Engineer: The target is the Transposase Tc1-like domain-containing protein from Rhizopus oryzae.

Target sequence: MPRALPQDTQDSIKSALMSNKSPKDIAGEFGIYPKTVRRYRNKLFAPMVPATHGRHVLVSSAMKEYIKVLLIKGALKTAKNAHRMLMRLGYPMSYRSAINVLVSMGFHARRKKKQPLSTNNHRKQSGIK

Starting minibinder sequence: PSEALRRVLREAAEGFRRARSSRDYRRVFENLLKALNRIELSEEDIREVRRFLGDIQNDPEFAGAKRAIQTDADTLRLYLEMSNYMDILEQ

A model of the two together, with the target as the first chain:
């Protein structure tokens, strides 16, 4: 993982990101990977740590619809990725809670390897591929 | 851009003009994300959405929305997720 790009290059990427140019176009212009550009975008708009807030923050209807669309389109492939996205969206929760959210939207686990069996006694559940 | 997208972006811009509180701005961004999820976006439409998102940062008409992004974490997340959604649709 590269430590850092030259500061002049970082400033140019920041400017392009503030204009919402696509990571693909920025990556081509500066000779770097699109994933590096997206990492810079996340850093540039660096999180207010959502923190330490109330425990029963429910996932809003708008965010459930968004996540559902991503799952249907295949942009989210696993329950683990969905959990990471929920955390990034400001919904602190356990992996099990993320599974419960996915189940509430109609998604079920398929052939997912798990830790030794739990006491739940139901079918295994995970994100859709 | 499609007529469906033009309507969606016009409604968002009108919402920003009427907004007075952080909650108002957040609601406009939520409604915009919902609307974008419900229409099929061409490559031209994706470019137009990106232009609109850049205008929020750069056009004085949208200074209120820009301020809301800077001061409200939930609004910032919605803004960034629209950018991420465009990235995904480009794949």
């Amino acid at each position: 993982m590269p430590r850092a790009l030259p500061q002049d290059t970082q400033d140019s990427i920041k400017s392009a990101l503030m204009s919402n140019k696509s990571p693909k176009d920025i990556a081509g212009e500066f000779g770097i990977y699109p994933k590096t550009v997206r990492r810079y975008r996340n850093k540039l708009f660096a999180p207010m740590v959502p923190a330490t807030h109330g425990r029963h923050v429910l996932v809003s209807s708008a965010m459930k619809e968004y996540i559902k669309v991503l799952l249907i389109k295949g942009a989210l492939k696993t329950a683990k990725n969905a959990h990471r996205m929920l955390m990034r969206l400001g919904y602190p929760m356990s992996y099990r809670s993320a599974i419960n959210v996915l189940v509430s939207m109609g998604f079920h686990a398929r052939r997912k390897k798990k830790q030794p069996l739990s006491t739940n006694n139901h079918r295994k559940q995970s994100g859709i591929k | 851009p499609s007529e469906a997208l033009r309507r969606v972006l016009r409604e968002a811009a009108e919402g920003f003009r009427r907004a007075r509180s952080s909650r108002d701005y957040r609601r406009v961004f939520e409604n915009l994300l919902k609307a974008l999820n419900r229409i099929e976006l061409s490559e031209e439409d994706i470019r137009e959405v990106r232009r609109f998102l850049g205008d929020i940062q750069n056009d004085p008409e949208f200074a209120g929305a820009k301020r809301a992004i800077q001061t409200d974490a939930d609004t910032l997340r919605l803004y960034l997720e629209m950018s991420n959604y465009m990235d995904i649709l480009e794949q």

Analyst: Every complex described here is a computed model, and every binding outcome is predicted from those models rather than measured.

Engineer: What does p.Glu90Thr do, at the end of the binder's helix 5?

Analyst: The glutamate only grazes target Ser22. With threonine, predicted binding is reduced, and the starting design remains the incumbent. The variant has no reliable bound pose, and so faint an original contact does little to explain why.

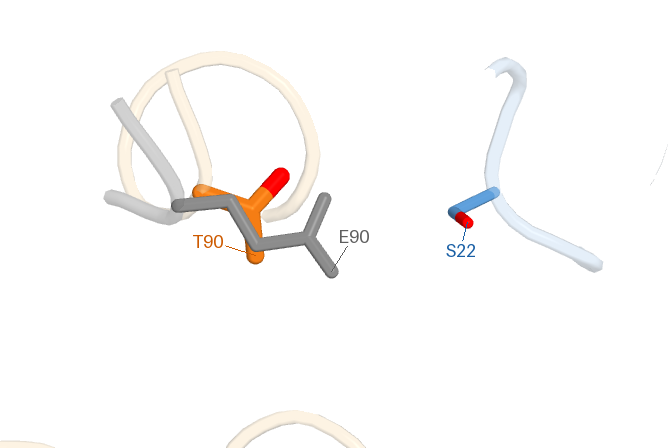
Binder p.Glu90Thr is shown near target Ser22, with the old side chain gray, the new one orange and the target blue. Only one of the repeated predictions is pictured each time, with dashes for its possible hydrogen bonds; the text counts only contacts that most of the models share.

Engineer: How about p.Lys34Arg, in helix 2?

Analyst: The lysine rests against Ala62 and Glu65 on a target helix. Predicted binding is improved, making this variant the incumbent. Arginine keeps that packing and adds a hydrogen bond to target Ser61 and a salt bridge to Glu65. Its broad guanidinium group probably reaches both partners more easily, outweighing the loss of packing between binder Tyr85 and target Val69, and between binder Leu89 and target Lys73.

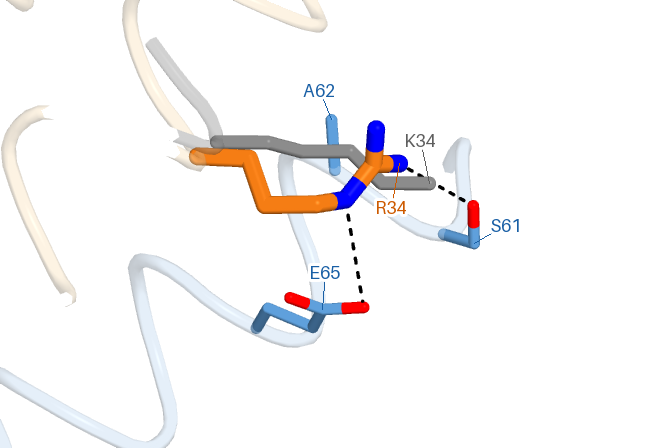
Binder p.Lys34Arg appears with target Ser61, Ala62 and Glu65.

Engineer: With Arg34 carried forward, what comes of p.Glu81Lys in helix 5?

Analyst: The glutamate lies against target Met63, Tyr66 and Leu89 and hydrogen bonds to that tyrosine. Computed binding goes down sharply. No dependable pose emerges, but a long, positive side chain may be ill suited to this largely hydrophobic patch near target Arg88.

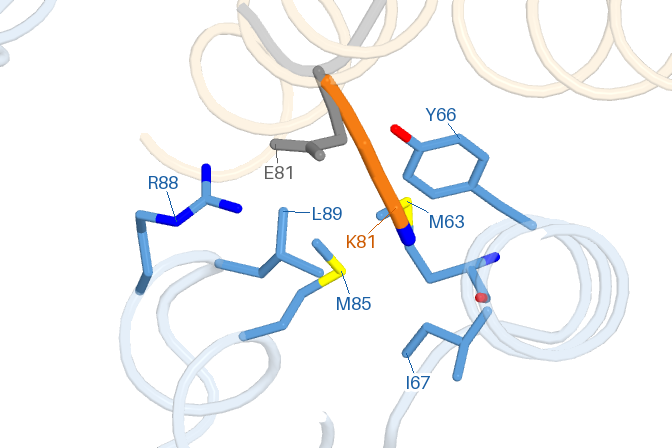
Binder p.Glu81Lys is overlaid on the earlier design's pose, among target Met63, Tyr66, Arg88 and Leu89.

Engineer: Back at the end of that helix, what about p.Glu90Leu?

Analyst: Binder Glu90 still just brushes target Ser22. Leucine is predicted to be strongly deleterious, and the binder's placement becomes uncertain. Both threonine and leucine remove a negative charge that may be useful here, though the contacts do not establish that.

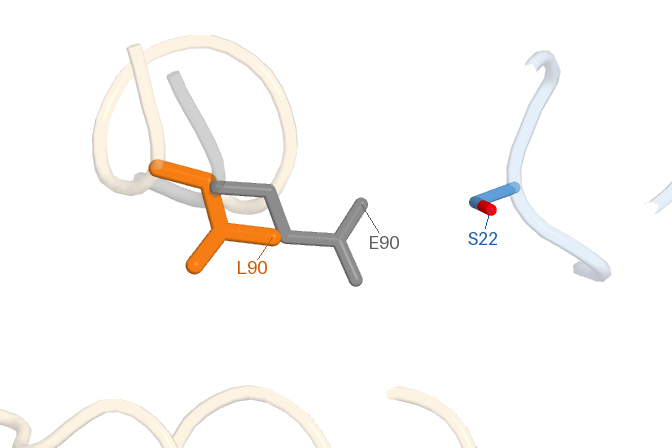
Binder p.Glu90Leu is drawn beside target Ser22.

Engineer: How does p.Gly54Glu fare, in helix 3?

Analyst: The glycine makes glancing contact with target Met18, Ser19 and Asn20. This substitution is expected to reduce affinity greatly. The model cannot place the variant with confidence. Having no side chain, glycine may let helix 3 approach this stretch of the target more closely than glutamate allows.

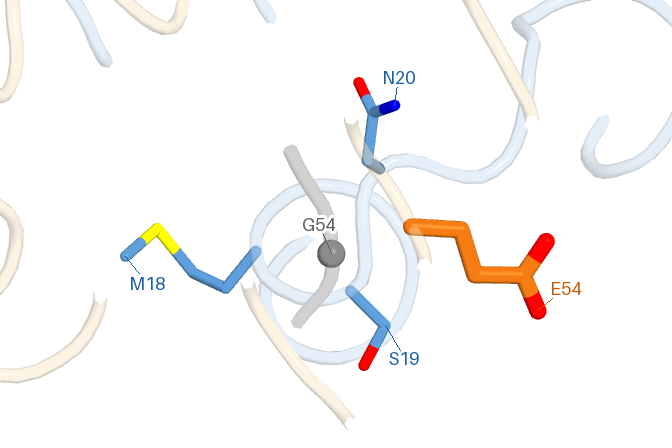
Target Met18, Ser19 and Asn20 are shown with binder p.Gly54Glu.

Engineer: And p.Gln57Leu, a turn further along?

Analyst: The glutamine leans on target Met18 and Phe45. Predicted binding is much reduced, with no trustworthy pose. Leucine would seem a natural match for those hydrophobic neighbours, so glutamine's reach or polar tip may matter in a way its packing does not reveal.

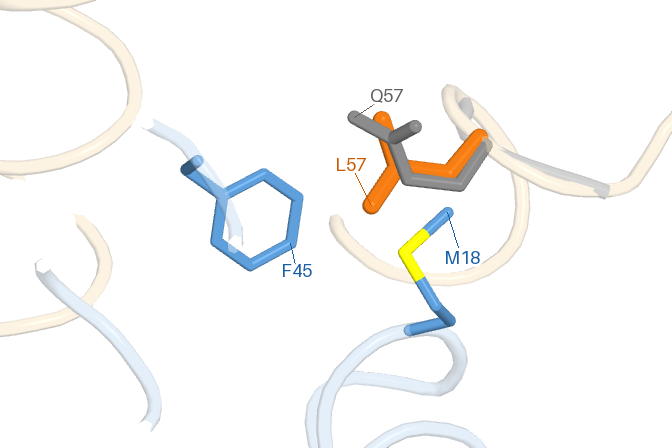
Binder p.Gln57Leu is laid onto the earlier design's pose beside target Met18 and Phe45.

Engineer: What happens with p.Tyr85Asn in helix 5?

Analyst: The binder's tyrosine sits against target Tyr66 and Leu70. Computed binding falls steeply, and the bound arrangement is unresolved. Small, polar asparagine probably cannot cover the hydrophobic face of this target helix as the aromatic ring does.

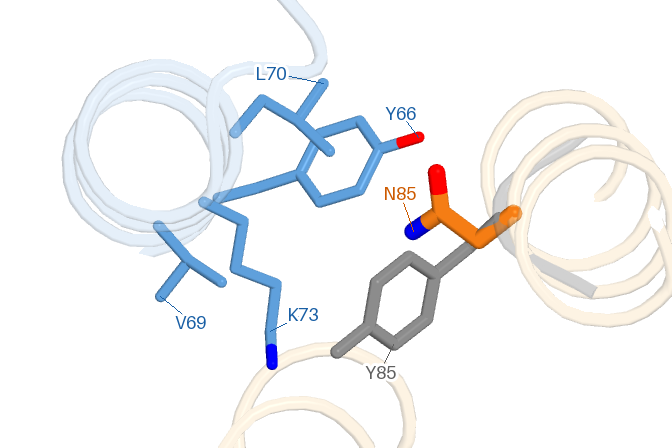
Binder p.Tyr85Asn is superimposed on the earlier design's pose, with target Tyr66, Val69, Leu70 and Lys73.

Engineer: Earlier in the same helix, what does p.Leu76Arg do?

Analyst: The leucine contacts target Phe45. Arginine is predicted to be beneficial, and it joins Arg34 in the incumbent. It keeps the Phe45 contact, while binder Leu80 gains packing against target Arg41. Arginine's hydrocarbon stem may stand in for leucine while its charged tip stays solvated, although the contacts only partly explain the gain.

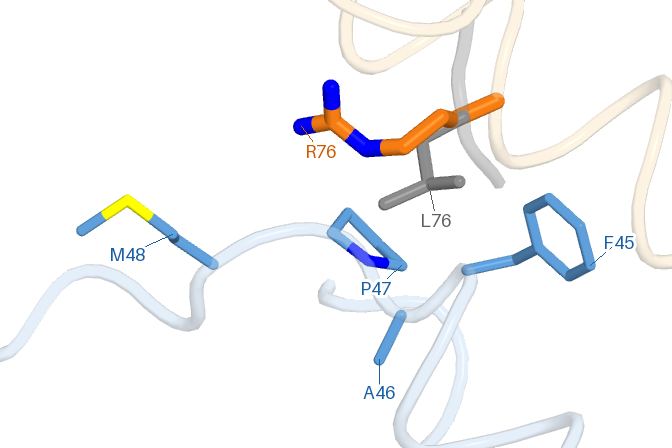
Binder p.Leu76Arg appears alongside target Phe45, Ala46, Pro47 and Met48.

Engineer: On that background, how does p.Asn84Ala compare?

Analyst: This helix 5 asparagine hydrogen bonds to target Arg41. Alanine is expected to reduce affinity substantially, and it yields no convincing pose. A methyl group cannot make that bond and fills less space, and either loss could be responsible.

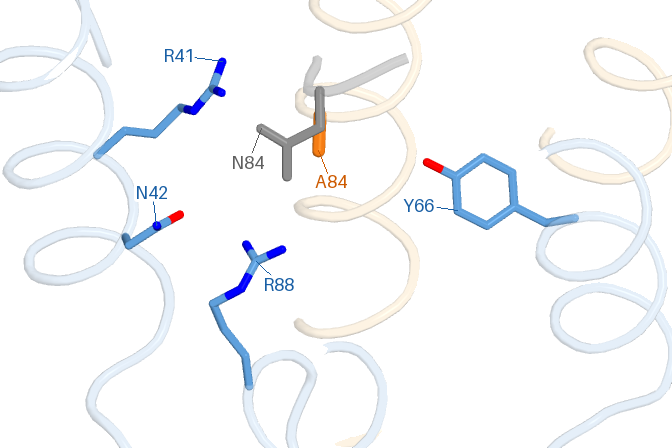
Binder p.Asn84Ala is shown with target Arg41, Asn42, Tyr66 and Arg88.

Engineer: What is the prediction for p.Gly54Leu in helix 3?

Analyst: The glycine again skims target Met18, Ser19 and Asn20. Computed binding goes far down. Leucine does pack against target Met18, Asn20 and Phe45, and new hydrogen bonds form elsewhere. However, binder Leu53, Gln57 and Arg76 lose their packing with target Asn20, Met18 and Phe45, respectively. The added bulk seems to displace its neighbours, which fits the glutamate result in suggesting that space is tight.

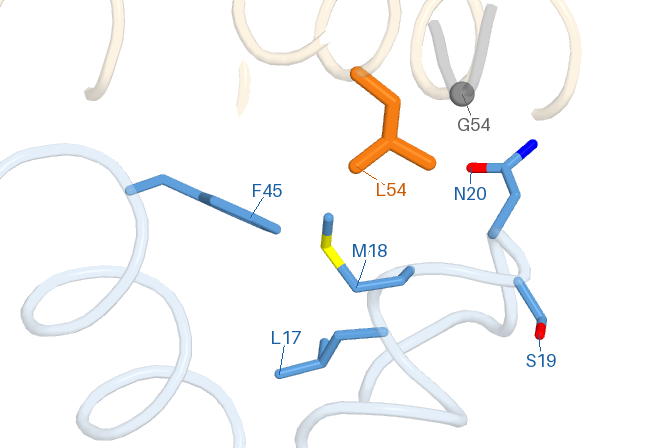
Binder p.Gly54Leu is drawn among target Met18, Ser19, Asn20 and Phe45.

Engineer: What about p.Ser83Glu, in helix 5?

Analyst: The serine hydrogen bonds to target Asn20 and nestles against Arg41. Glutamate is predicted to be highly deleterious. No pose is secure enough to interpret, but a compact hydroxyl probably fits where a longer side chain cannot, even with a complementary charge nearby.

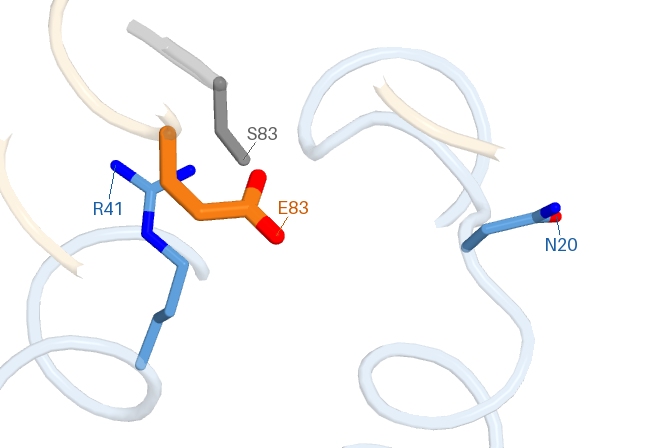
Target Asn20 and Arg41 accompany binder p.Ser83Glu.

Engineer: How does p.Tyr85Trp turn out?

Analyst: In the incumbent, this tyrosine touches target Tyr66, Val69 and Leu70. Predicted binding is greatly reduced, and the variant lacks a reliable placement. Since both the smaller asparagine and the larger tryptophan lose, the site appears to favor tyrosine's particular size and shape.

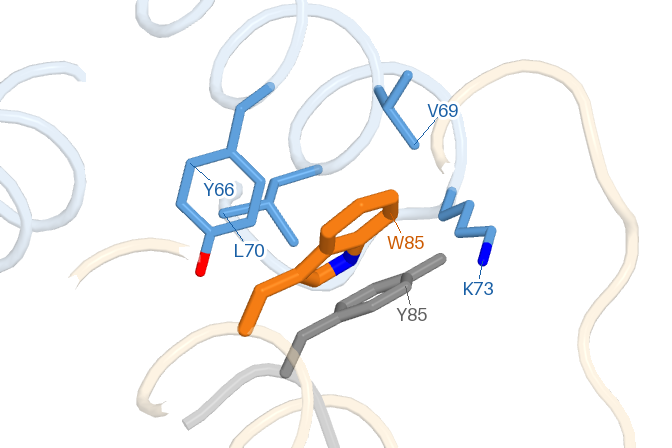
Binder p.Tyr85Trp is shown by target Tyr66, Val69, Leu70 and Lys73.

Engineer: And the same residue type in helix 3, p.Gln57Trp?

Analyst: The glutamine now rests on target Met18. Computed binding drops a long way, even though tryptophan contacts both target Met18 and Phe45. The contacts do not account for this. As with leucine, a more hydrophobic side chain is a poor replacement, which hints that glutamine's polarity is useful.

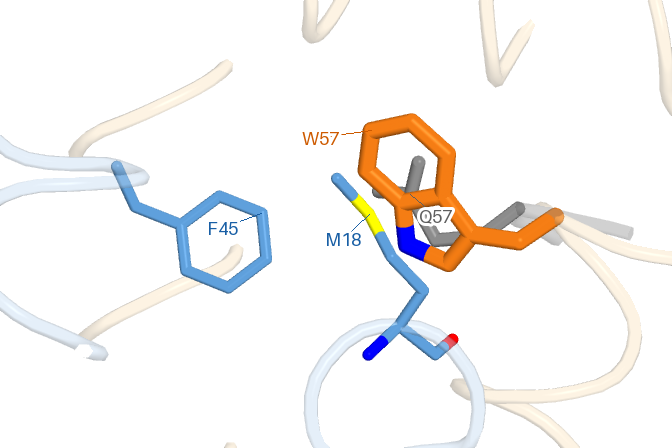
Binder p.Gln57Trp appears with target Met18 and Phe45.

Engineer: What follows from p.Asp87Trp in helix 5?

Analyst: The aspartate touches target Pro23 and forms a salt bridge with Arg41. The substitution is expected to reduce affinity severely, and it leaves the pose in doubt. Tryptophan removes a countercharge for that arginine and adds a bulky ring, so both lost attraction and crowding are plausible causes.

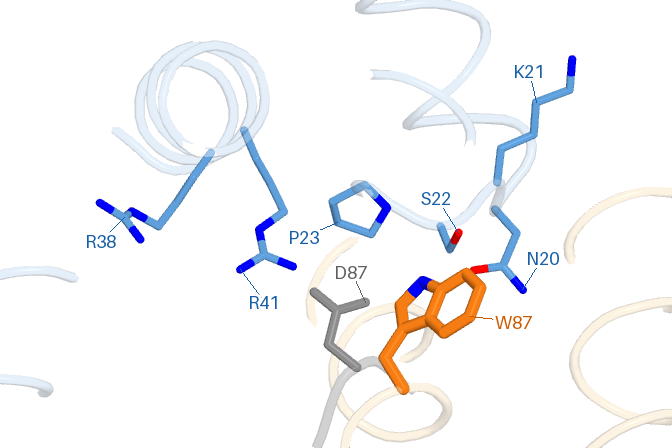
Binder p.Asp87Trp is drawn near target Ser22, Pro23, Arg38 and Arg41.

Engineer: How about p.Arg26Gln, in helix 2?

Analyst: This arginine has no persistent contact with the target. Predicted binding is sharply reduced. Glutamine has no persistent contact either, but binder Glu30, Leu33 and Arg34 lose their packing with target Ala62, Tyr66 and Glu65, respectively. Binder Arg76 and Glu81 gain hydrogen bonds, apparently without compensating. The binder's Arg26 may help position helix 2 indirectly.

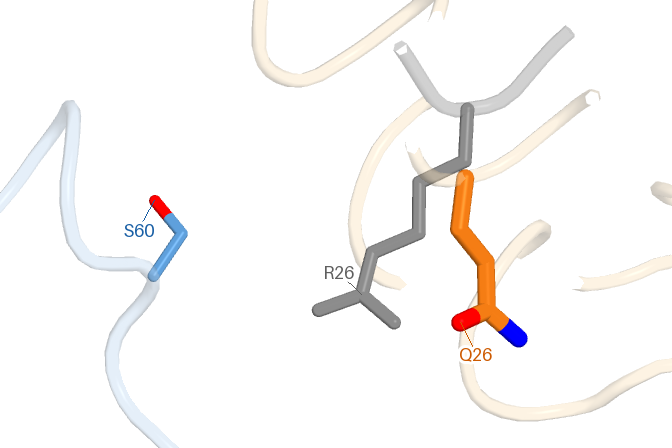
Binder p.Arg26Gln is shown with target Ser60.

Engineer: Staying in helix 2, what does p.Leu33Tyr do?

Analyst: The leucine lies against target Tyr66. Replacing it is predicted to be very deleterious, and no clear binding arrangement results. Binder helices 2 and 5 both gather around that target residue, so there may be too little room for another rigid ring.

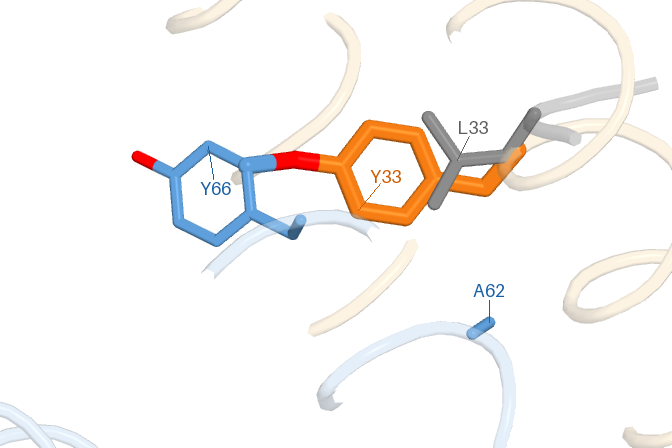
Target Ala62 and Tyr66 are drawn with binder p.Leu33Tyr.

Engineer: And p.Glu30Phe, one turn earlier?

Analyst: The glutamate packs against target Ala62. Computed binding goes down heavily, without a dependable pose. Glutamate can offer its flexible stem to the alanine while its charge faces water, an arrangement that phenylalanine probably cannot reproduce.

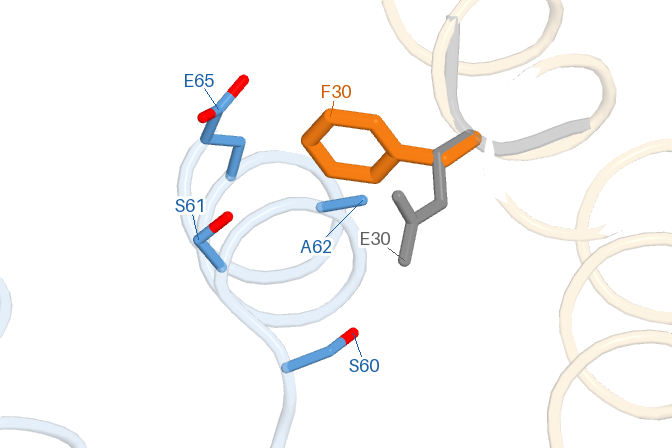
Binder p.Glu30Phe is overlaid on the earlier design's pose near target Ser60, Ser61, Ala62 and Glu65.

Engineer: What is the effect of p.Leu80Val in helix 5?

Analyst: The leucine contacts target Arg41 and Phe45. With valine, predicted binding is far lower. The shorter side chain keeps only the Phe45 contact. Binder Glu81 also loses its packing and backbone hydrogen bond with target Tyr66, although binder Ile88 picks up target Met85. Leucine's reach probably helps seat the helix, and beta-branched valine is also generally less suited to helices.

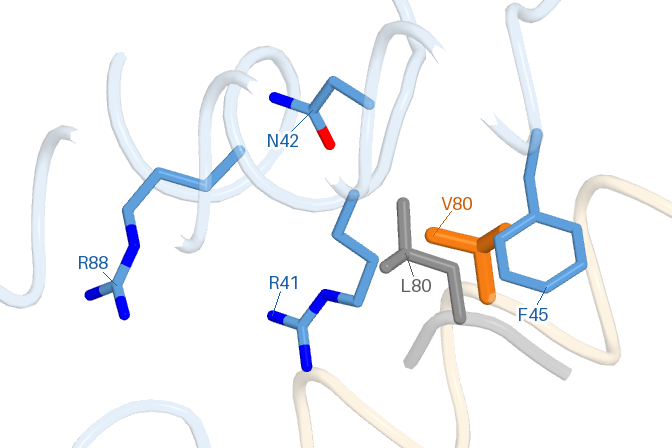
Binder p.Leu80Val appears among target Arg41, Asn42, Phe45 and Arg88.

Engineer: What about its neighbour, with p.Glu81Ala?

Analyst: In the incumbent, the glutamate packs against target Met63, Tyr66 and Leu89, makes backbone and side-chain hydrogen bonds to Tyr66, and forms a salt bridge with Arg88. Alanine is expected to enhance affinity, so this variant becomes the incumbent.

Alanine retains the packing with target Met63 and Tyr66 and the backbone bond. Binder Leu78 gains contact with target Met63, and binder Tyr85 adds a backbone hydrogen bond to target Tyr66. Binder Asn84 gives up its bond to target Arg41 and packs against target Met85. A small side chain may let helix 5 settle more snugly, enough to outweigh the lost salt bridge. That would also fit the poor result with lysine.

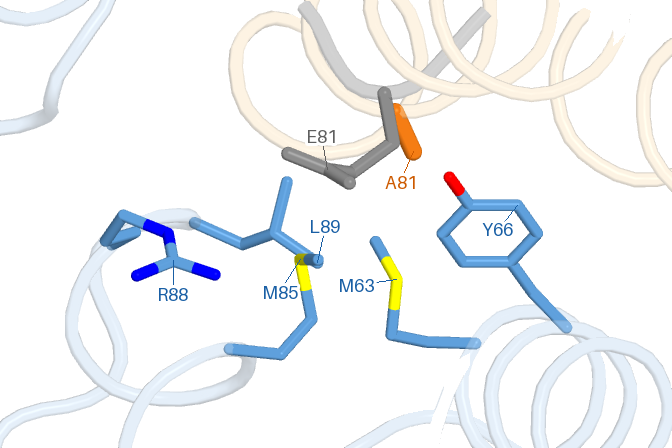
Binder p.Glu81Ala is shown with target Met63, Tyr66, Met85, Arg88 and Leu89.

Engineer: Which design ranks best overall?

Analyst: It is the one combining p.Lys34Arg, p.Leu76Arg and p.Glu81Ala. Its predicted binding is greatly improved over the start, and its interface is modeled with confidence.

Final minibinder sequence: PSEALRRVLREAAEGFRRARSSRDYRRVFENLLRALNRIELSEEDIREVRRFLGDIQNDPEFAGAKRAIQTDADTRRLYLAMSNYMDILEQ

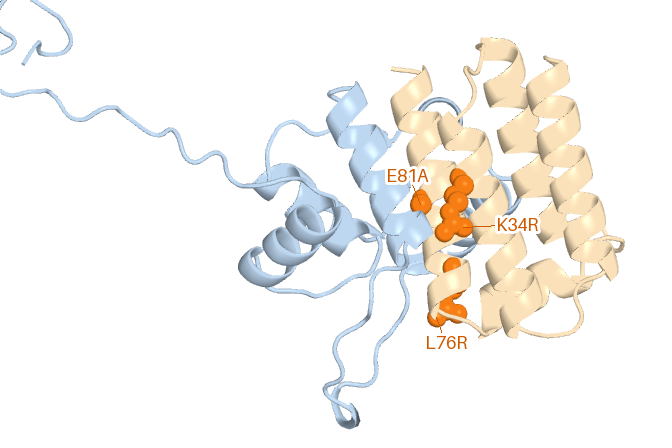
The whole final complex shows the target in pale blue, the binder in pale orange and the side chains that differ from the start as orange spheres.

Engineer: What does this target want from a binder?

Analyst: The predictions favor a closely fitted helix 5 carrying most of the interface. That means arginine at binder position 76 and leucine at 80 against target Phe45, a small alanine at 81 by target Met63 and Tyr66, and tyrosine at 85 over target Tyr66 and Leu70. Compact polar residues complete this face: binder Ser83 bonds to target Asn20, binder Asn84 to target Tyr66 in the final model, and binder Asp87 pairs with target Arg41.

On helix 2, they favor Arg34 reaching target Ser61 and Glu65, with binder Glu30 and Leu33 supplying packing. On helix 3, they favor glycine at 54 and glutamine at 57, near target Met18. Binder Arg26 and Glu90 are best kept despite having little or no direct contact.

The predictions argue against larger aromatic residues at binder positions 30, 33, 57, 85 and 87, added bulk at 54 or 83, leucine at 57, lysine at 81, and shorter side chains at 80, 84 or 85. An added contact at one position does not ensure better predicted binding, so favor side chains that also leave their neighbours well seated on the target.